The target was an acylphosphatase from Burkholderiales: MNPGDKNEAIECRLVRLRGRVQGVGYRDACLHHARAKGITGWVRNRADGSVEAMLQGSRRELDAMCNWLRDGVPGAWVDALELTQVPPPFDRLDRFERLPSL

The starting design was a minibinder of 81 residues: SDRVRTWINIIVIDGKEYKIIVIKKGKILSYKVIHENGKEVKGKVESDSPNAVEEVINKVKKAIGLPPDDDRIDPFIKLVQ

Predicted complex (target, then binder):
């Protein structure tokens, strides 16, 4: 699907993931999956042991991405998932990147 | 011991912020809706009931005041499956 498909609004979600999510290849798996699905944003580790991601895409794309974040990374285990809907206006991101840990 | 999984959605509906919490522990599925003014609505169902997820969806919609055909929260609650 090309960017800007008609009739699809772009949403922005901030996601925080807790559990066995650091040191298991989570960020790289997330990077590759998001890019394969055309989702833009970023992912990073946090000092509290969580993984944080910003996701931008259609509602359908982001719902599927969140399902994948829950169970899609081998070797990981997600104990908690927090979604925050980021209301417009928000800066559109044009790629998906791994950011420095905070 | 049973693993606990906790799903939280912070969402704005009609200018009001809601925090929706769904917790799965063993055979218990719990939910809580925290309104912006601090009002809480909560409940539990057995997680292996065939209607458990739909019941939670309906209870959360009622707590927020969403009509049954508004599906904004459905995909979030279905993450518990």
């Amino acid at each position: 699907m090309n960017p800007g498909d008609k009739n699809e609004a772009i949403e922005c979600r901030l996601v925080r993931l807790r559990g066995r999510v650091q040191g298991v290849g989570y960020r790289d798996a997330c990077l590759h999956h998001a890019r394969a699905k055309g989702i833009t944003g970023w992912v990073r580790n946090r000092a509290d042991g969580s993984v944080e991601a910003m996701l931008q895409g259609s509602r359908r794309e982001l719902d599927a991405m969140c399902n994948w974040l829950r169970d899609g990374v081998p070797g990981a285990w997600v104990d908690a998932l927090e979604l925050t809907q980021v209301p417009p206006p928000f800066d559109r991101l044009d790629r998906f990147e791994r950011l420095p840990s905070l | 011991s049973d693993r606990v999984r906790t799903w939280i959605n912070i969402i704005v509906i009609d200018g009001k912020e809601y925090k929706i919490i769904v917790i799965k522990k063993g055979k218990i599925l719990s939910y809580k809706v925290i309104h912006e003014n601090g009002k809480e609505v909560k409940g539990k169902v057995e997680s292996d009931s065939p209607n458990a997820v739909e019941e939670v969806i309906n209870k959360v919609k009622k707590a927020i005041g969403l009509p049954p055909d508004d599906d904004r929260i459905d995909p979030f609650i279905k993450l518990v499956q």

The site comprised a target strand running from Val78 to Gln85, the loop residue Trp77 just before it, Arg13 on another strand, and a helical face bearing Arg59, Asp63, Cys66, Asn67, Arg70 and Asp71. In the starting design, the binder's first strand paired with the target strand through backbone hydrogen bonds from Thr6, Ile8 and Ile10. The binder's second helix set Pro75 and Leu79 against the helical face, and its own Asp71, in a loop, formed a salt bridge with target Arg59. All structures and binding outcomes described here were computed, and none was measured in a laboratory.

The first candidate changed Asn9 to Leu in the binder's first strand, where the asparagine only grazed target Leu83. Predicted binding was improved, and the candidate became the incumbent, the best design so far and the basis for further mutations. Leu9 packed against target Leu83, as did binder Phe76. Replacing a polar amide with a hydrocarbon side chain probably allowed a small hydrophobic cluster to form around that target leucine.

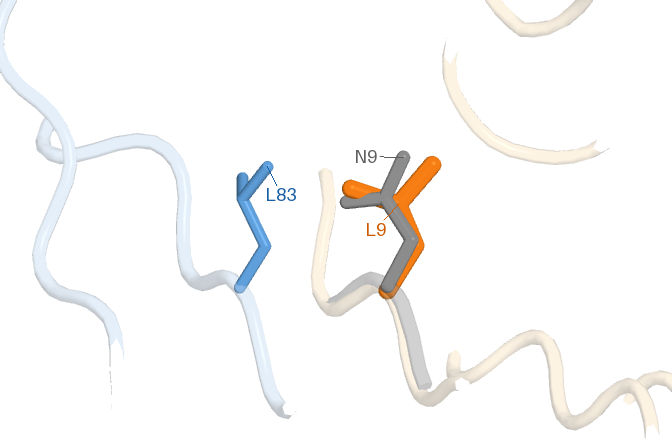
Asn9 to Leu beside target Leu83, with the old side chain in gray, the new one in orange and the target in blue. In every panel, a dashed line is a polar contact in that particular model; some don't hold up in repeat predictions, and the text doesn't count them.

The next candidate changed Leu9 to Val, at the position now packed against target Leu83. It was expected to be a weaker binder, so leucine stayed. Val9 hardly reached Leu83, while binder Phe76 picked up a contact with target Arg13. Valine is hydrophobic and well suited to strands, but it is a carbon shorter and apparently could not span the gap.

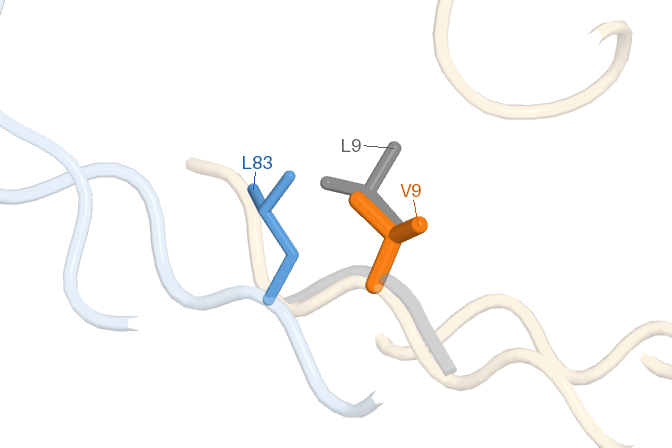
Leu9 to Val, shown with target Leu83.

Arg5 to Lys and Leu79 to Lys were tried together. Arg5, in the first strand, lay against target Trp77 and hydrogen bonded to the backbone of Val78, close to the like charge of Arg70. Leu79, in the second helix, packed on target Cys66, Asn67 and Arg70 and made a backbone hydrogen bond to Arg70. Predicted binding was reduced, and neither mutation was kept. Lys5 merely brushed target Val78 and Asp79. Lys79 still touched Asn67 and Arg70 and gained a salt bridge with target Asp71, but lost Cys66, and the backbone bond to Arg70 now came from binder Phe76. The new charge pair evidently did not offset the losses, though the cost could not be assigned to either mutation.

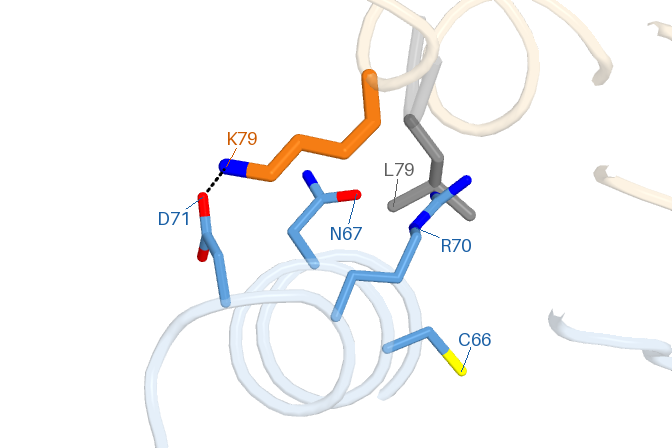
Leu79 to Lys, shown with target Cys66, Asn67, Arg70 and Asp71.

Ile8 to Arg altered a strand residue that made backbone hydrogen bonds with target Leu81 and Leu83 and rested its side chain on Glu82. The result was expected to be a weaker binder and was set aside. Arg8 kept the same contacts and formed no salt bridge with Glu82, so the contacts did not explain the decline. Isoleucine branches at its beta carbon, a shape that favors strands, and may have held the paired backbone more steadily.

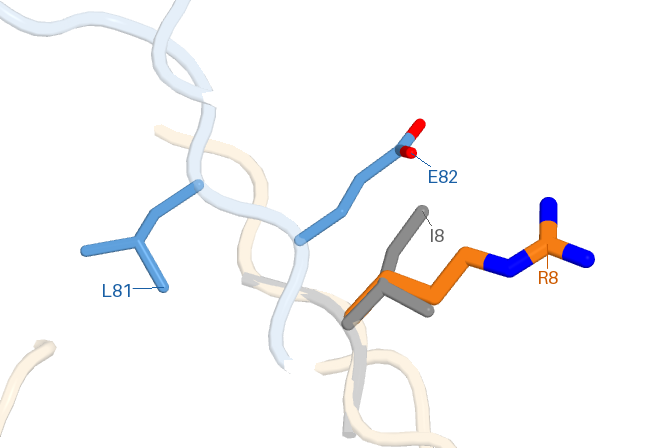
Ile8 to Arg, shown with target Leu81 and Glu82.

Another candidate combined Leu9 to Tyr with Phe76 to Ile, replacing a strand residue and a helix residue that both packed on target Leu83. Predicted binding was reduced, leaving the incumbent in place. Tyr9 still lay against Leu83, but Ile76 had only a faint contact with target Asp63. Loss of the phenylalanine's packing was a plausible cause, as was a poorer fit of the bulky tyrosine, and this candidate could not separate them.

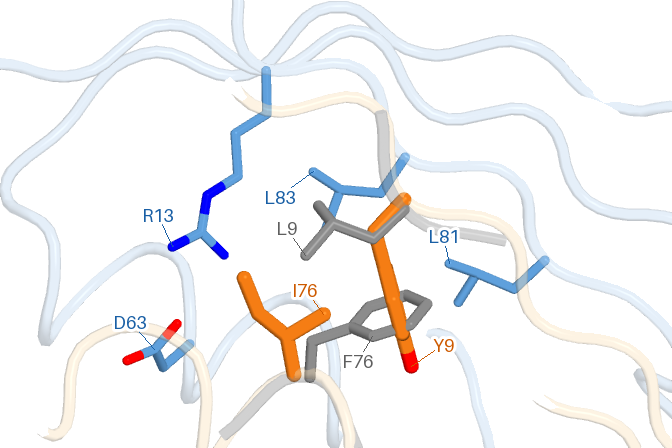
Leu9 to Tyr and Phe76 to Ile, shown with target Arg13, Asp63, Leu81 and Leu83.

Ile10 to Phe came next. The isoleucine paired its backbone with target Leu83 and Gln85 and packed on Thr84. Predicted binding was essentially unchanged, and the mutation was not carried forward. Phe10 preserved those contacts and extended to target Glu82, while binder Leu79 gained a contact with target Leu81. The polar surface here seemed to have room for a ring without offering much reward for covering it.

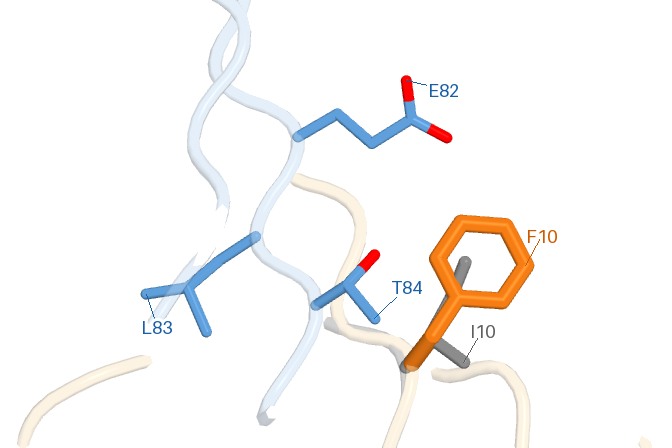
Ile10 to Phe, shown with target Glu82, Leu83 and Thr84.

Arg5 to Asn replaced the side chain that lay on target Trp77 and bonded to the Val78 backbone. This candidate was expected to be a much weaker binder and was dropped. Asn5 made only glancing contact with target Val78 and Asp79, and binder Trp7 lost its packing on target Ala80. As a single mutation, it showed that Arg5 mattered in the model. Arginine's reach and its flat, hydrogen-donating guanidinium group probably outweighed any repulsion from target Arg70.

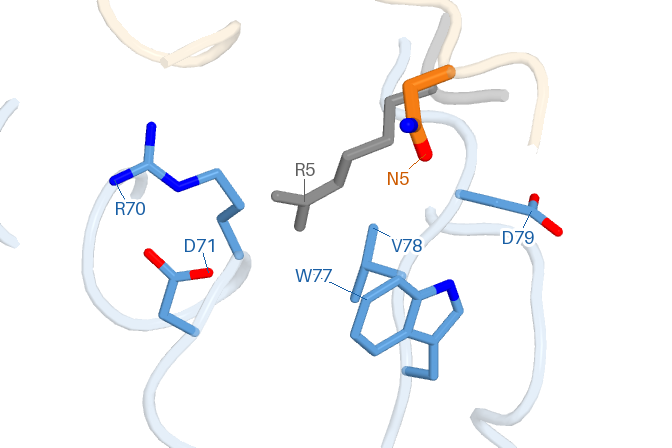
Arg5 to Asn, shown with target Arg70, Asp71, Trp77, Val78 and Asp79.

Ile11 to Arg was paired with Val80 to Asp. Ile11, in the first strand, packed on target Gln85, and Val80, in the second helix, lightly touched target Arg70. Predicted binding was sharply reduced, and both mutations were discarded. The binder could no longer be placed on the target with confidence, so there were no new contacts to interpret. Each mutation put a charge in place of a hydrophobic side chain, and either might have disturbed the binder's own packing.

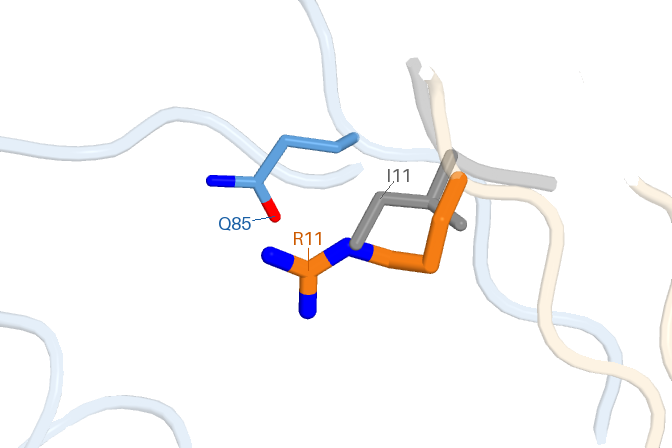
Ile11 to Arg, shown with target Gln85.

The following candidate carried Arg5 to Ile and Phe76 to Met. The arginine had engaged target Trp77 and Val78, and the phenylalanine target Leu83. A much weaker binder was expected, and the incumbent stood. Ile5 only skimmed target Arg70 and Leu81, Met76 packed on target Gln85 instead of Leu83, and binder Arg3 lost its contact with target Trp77. An isoleucine side chain cannot supply arginine's hydrogen bond, but the methionine may have shared the blame.

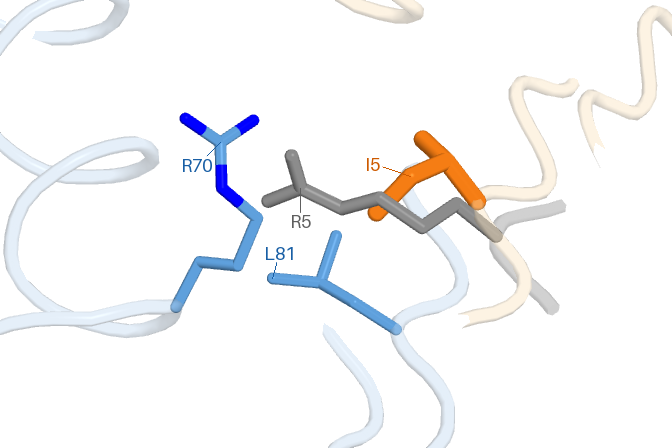
Arg5 to Ile, with the old binder laid onto the new pose, shown with target Arg70 and Leu81.

Ile77 to Glu changed a residue of the second helix that had no consistent contact with the target. Predicted binding was improved, and this candidate, carrying Leu9 and Glu77, became the incumbent. Glu77 also stayed clear of the target, but the interface shifted. Binder Arg5 gained a hydrogen bond to the backbone of target Arg70, binder Thr6 packed on target Ala80, and binder Pro75 on target Arg13. Meanwhile binder Trp7 lost its packing on target Arg70, Ala80 and Leu81. The effect was presumably indirect, perhaps because glutamate suits a helix better than isoleucine does.

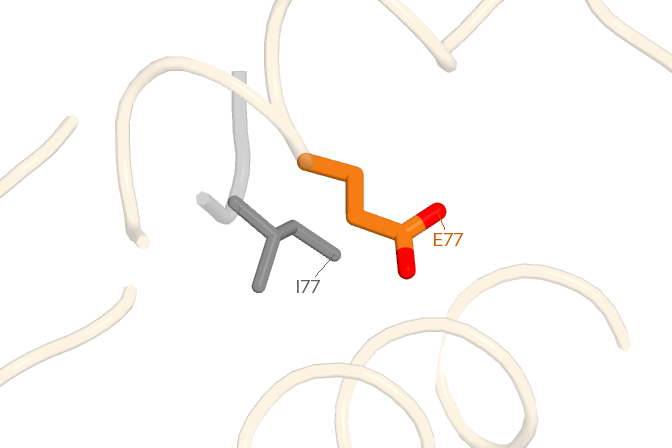
Ile77 to Glu, with no target residue close enough to be drawn.

Asp69 to Ser, in the loop before the binder's second helix, likewise changed a residue without a stable target contact. Predicted binding was greatly reduced, so aspartate was retained. No reliable pose emerged, and target contacts offered no explanation. Aspartates often brace loops through local hydrogen bonds, and this one may have helped position the helix that followed.

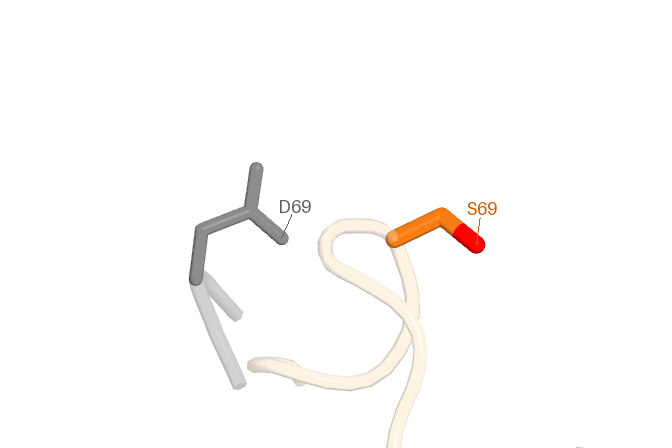
Asp69 to Ser, with the variant laid onto the earlier design's pose and no target residue close enough to be drawn.

Arg5 to Ala was then combined with Ile10 to Val. In this incumbent, Arg5 hydrogen bonded to the backbones of target Arg70 and Val78 and formed a salt bridge with target Asp71. Ile10 packed on target Glu82 and Thr84 while pairing with Leu83 and Gln85. The candidate was expected to be a weaker binder and was not adopted. Ala5 did little more than graze target Asp79, whereas Val10 kept the backbone pairing and Thr84 but lost Glu82. The missing arginine interactions looked the likelier cause, although neither mutation was tested alone.

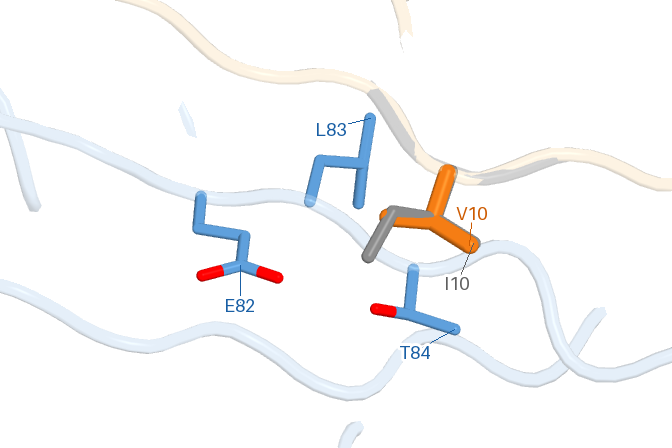
Ile10 to Val, shown with target Glu82, Leu83 and Thr84.

Arg3 to Trp replaced a loop residue near the binder's N terminus that packed on target Trp77. Predicted binding remained about the same, and the incumbent kept its arginine. Trp3 scarcely met Trp77, and binder Arg5 added packing on target Asp79. The two indole rings did not stack, and the small effect suggested that this peripheral contact contributed little or was easily compensated.

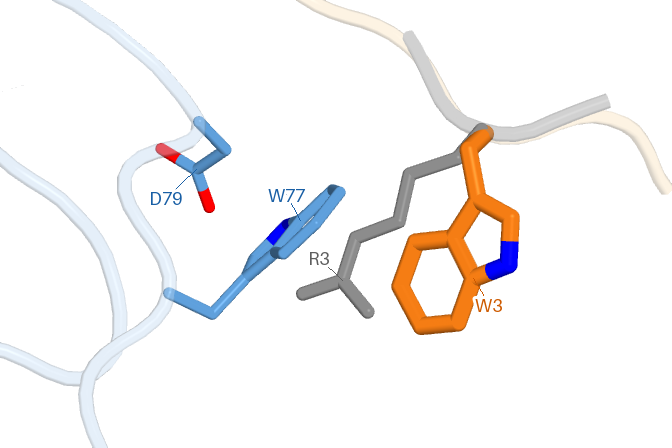
Arg3 to Trp, shown with target Trp77 and Asp79.

Leu9 to Gln returned to the strand position packed against target Leu83. This was expected to be a far weaker binder, and Leu9 was kept. The complex had no dependable pose. Glutamine has enough length but ends in a polar amide, which is costly to bury against a leucine. Taken with asparagine and valine, it suggested that the position needed both hydrophobicity and reach.

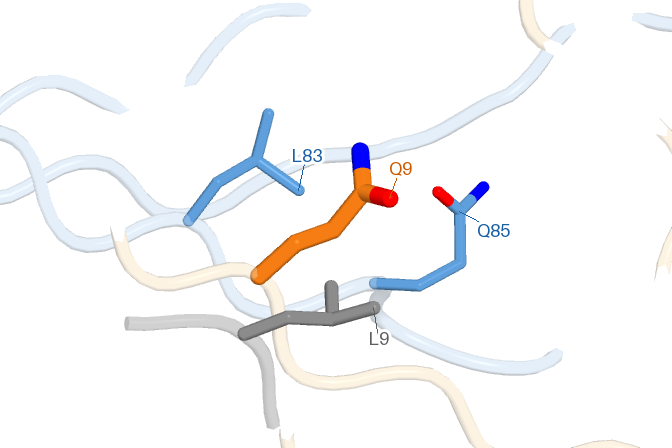
Leu9 to Gln, shown with target Leu83 and Gln85.

Trp7 to Phe was tried with Ile28 to Leu. Trp7, in the first strand, by now only brushed target Arg70 and Leu81, and Ile28, in the third strand, made no lasting target contact. The candidate was expected to be a stronger binder and became the incumbent, adding both mutations to Leu9 and Glu77. Phe7 packed on target Arg70, while Leu28 remained off the interface. The smaller ring may have fitted more closely along the arginine side chain, but an effect of Leu28 on the binder's fold could not be excluded.

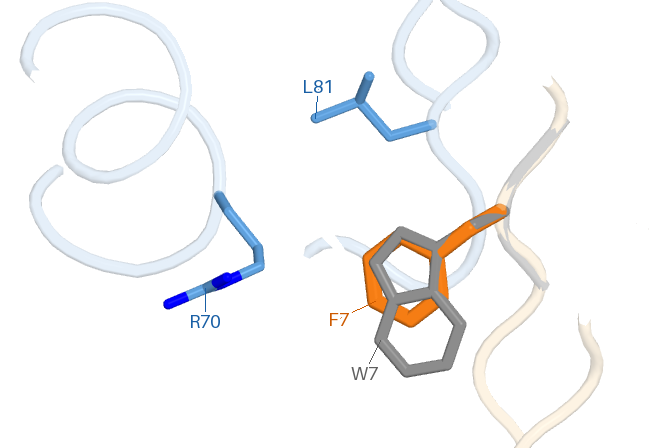
Trp7 to Phe, shown with target Arg70 and Leu81.

Ile8 to Val shortened the residue that paired with target Leu81 and Leu83 and packed on Glu82. Predicted binding was effectively unchanged, and isoleucine stayed. Val8 reproduced all of those contacts. Since valine was tolerated where arginine had not been, a beta-branched hydrophobic side chain seemed to matter more than its exact size.

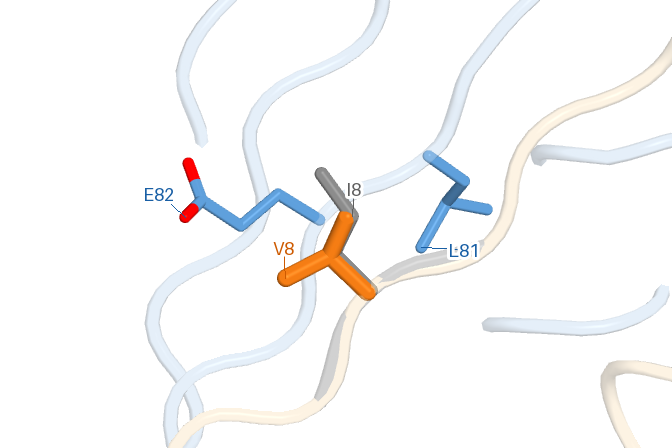
Ile8 to Val, shown with target Leu81 and Glu82.

Arg72 to Gln changed a binder loop residue that made only marginal contact with target Arg59 and Gln85. Predicted binding was severely reduced, and the mutation was rejected. The model could not settle on a trustworthy pose. Such light contacts did not account for so large a loss. The arginine may instead have organized its own loop, which contained several aspartates.

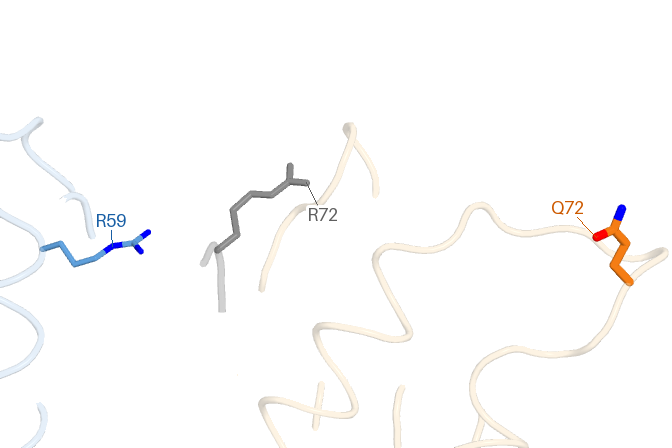
Arg72 to Gln, with the variant laid onto the earlier design's pose, shown with target Arg59.

Arg72 to Asn was combined with Leu79 to Phe. Arg72 lay at the fringe of target Arg59 and Gln85, while Leu79 packed among target Cys66, Arg70, Leu81 and Leu83, with a backbone hydrogen bond to Arg70. This candidate was expected to be a much weaker binder, and the incumbent was retained. Again the binder's placement was uncertain. Phenylalanine might have crowded the leucine's niche, but replacing Arg72 alone had already caused a comparable loss, so little could be concluded about position 79.

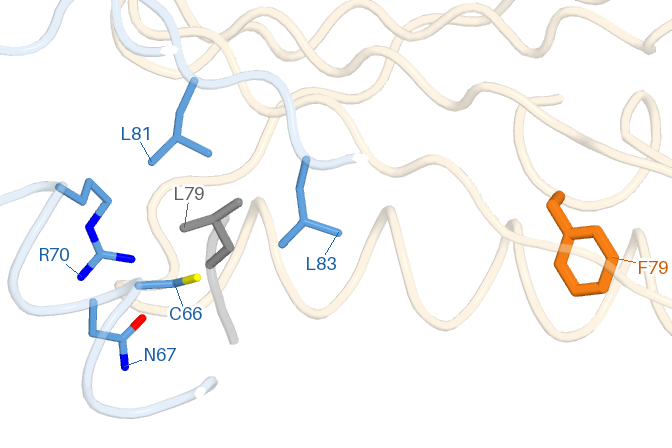
Leu79 to Phe, with the variant laid onto the earlier design's pose, shown with target Cys66, Asn67, Arg70, Leu81 and Leu83.

The best design overall carried Trp7 to Phe, Asn9 to Leu, Ile28 to Leu and Ile77 to Glu. It was expected to be a much stronger binder than the starting design, and its interface was modelled with confidence.

Its sequence was: SDRVRTFILIIVIDGKEYKIIVIKKGKLLSYKVIHENGKEVKGKVESDSPNAVEEVINKVKKAIGLPPDDDRIDPFEKLVQ

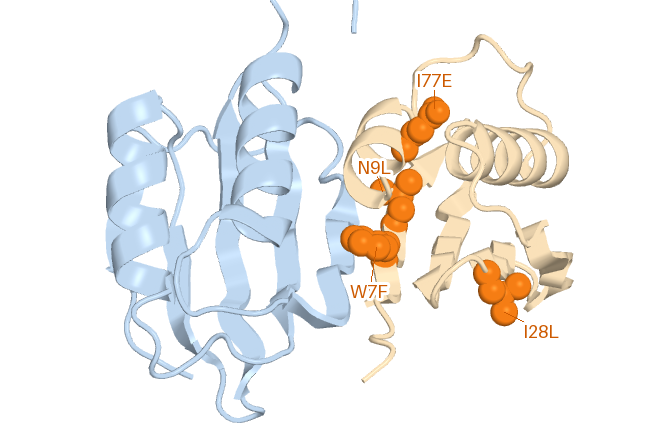
The whole final complex, with the target in pale blue, the binder in pale orange and the side chains that differ from the start as orange spheres.

For this target, the predictions favored a binder strand paired with target Asp79, Leu81, Leu83 and Gln85 through the backbone of binder positions 6, 8 and 10. Position 8 suited isoleucine or valine, and position 10 isoleucine or phenylalanine. Position 9 did best with leucine, hydrophobic and long enough to pack on target Leu83. Position 5 favored arginine, which reached the backbones of target Arg70 and Val78 and the charge of target Asp71. Phenylalanine at position 7 lay on target Arg70, though its benefit was seen only together with Leu28.

In the best design, the second helix completed the interface. Binder Leu79 sat among target Cys66, Arg70, Leu81 and Leu83, binder Lys78 formed a salt bridge with target Asp63, and binder Pro75 packed on target Arg13 and Arg59. Glutamate was preferred to isoleucine at binder position 77, despite not touching the target.

The predictions argued against short or polar side chains at position 9, arginine at position 8, and replacing Arg5. Binder Ile11, Phe76, Leu79 and Val80 were changed only in paired mutations, all with reduced predicted binding, so keeping them hydrophobic and of the same size was the cautious choice. The predictions also favored leaving the binder's loop residues Asp69 and Arg72 intact, since replacing either was costly although they made little or no contact with the target.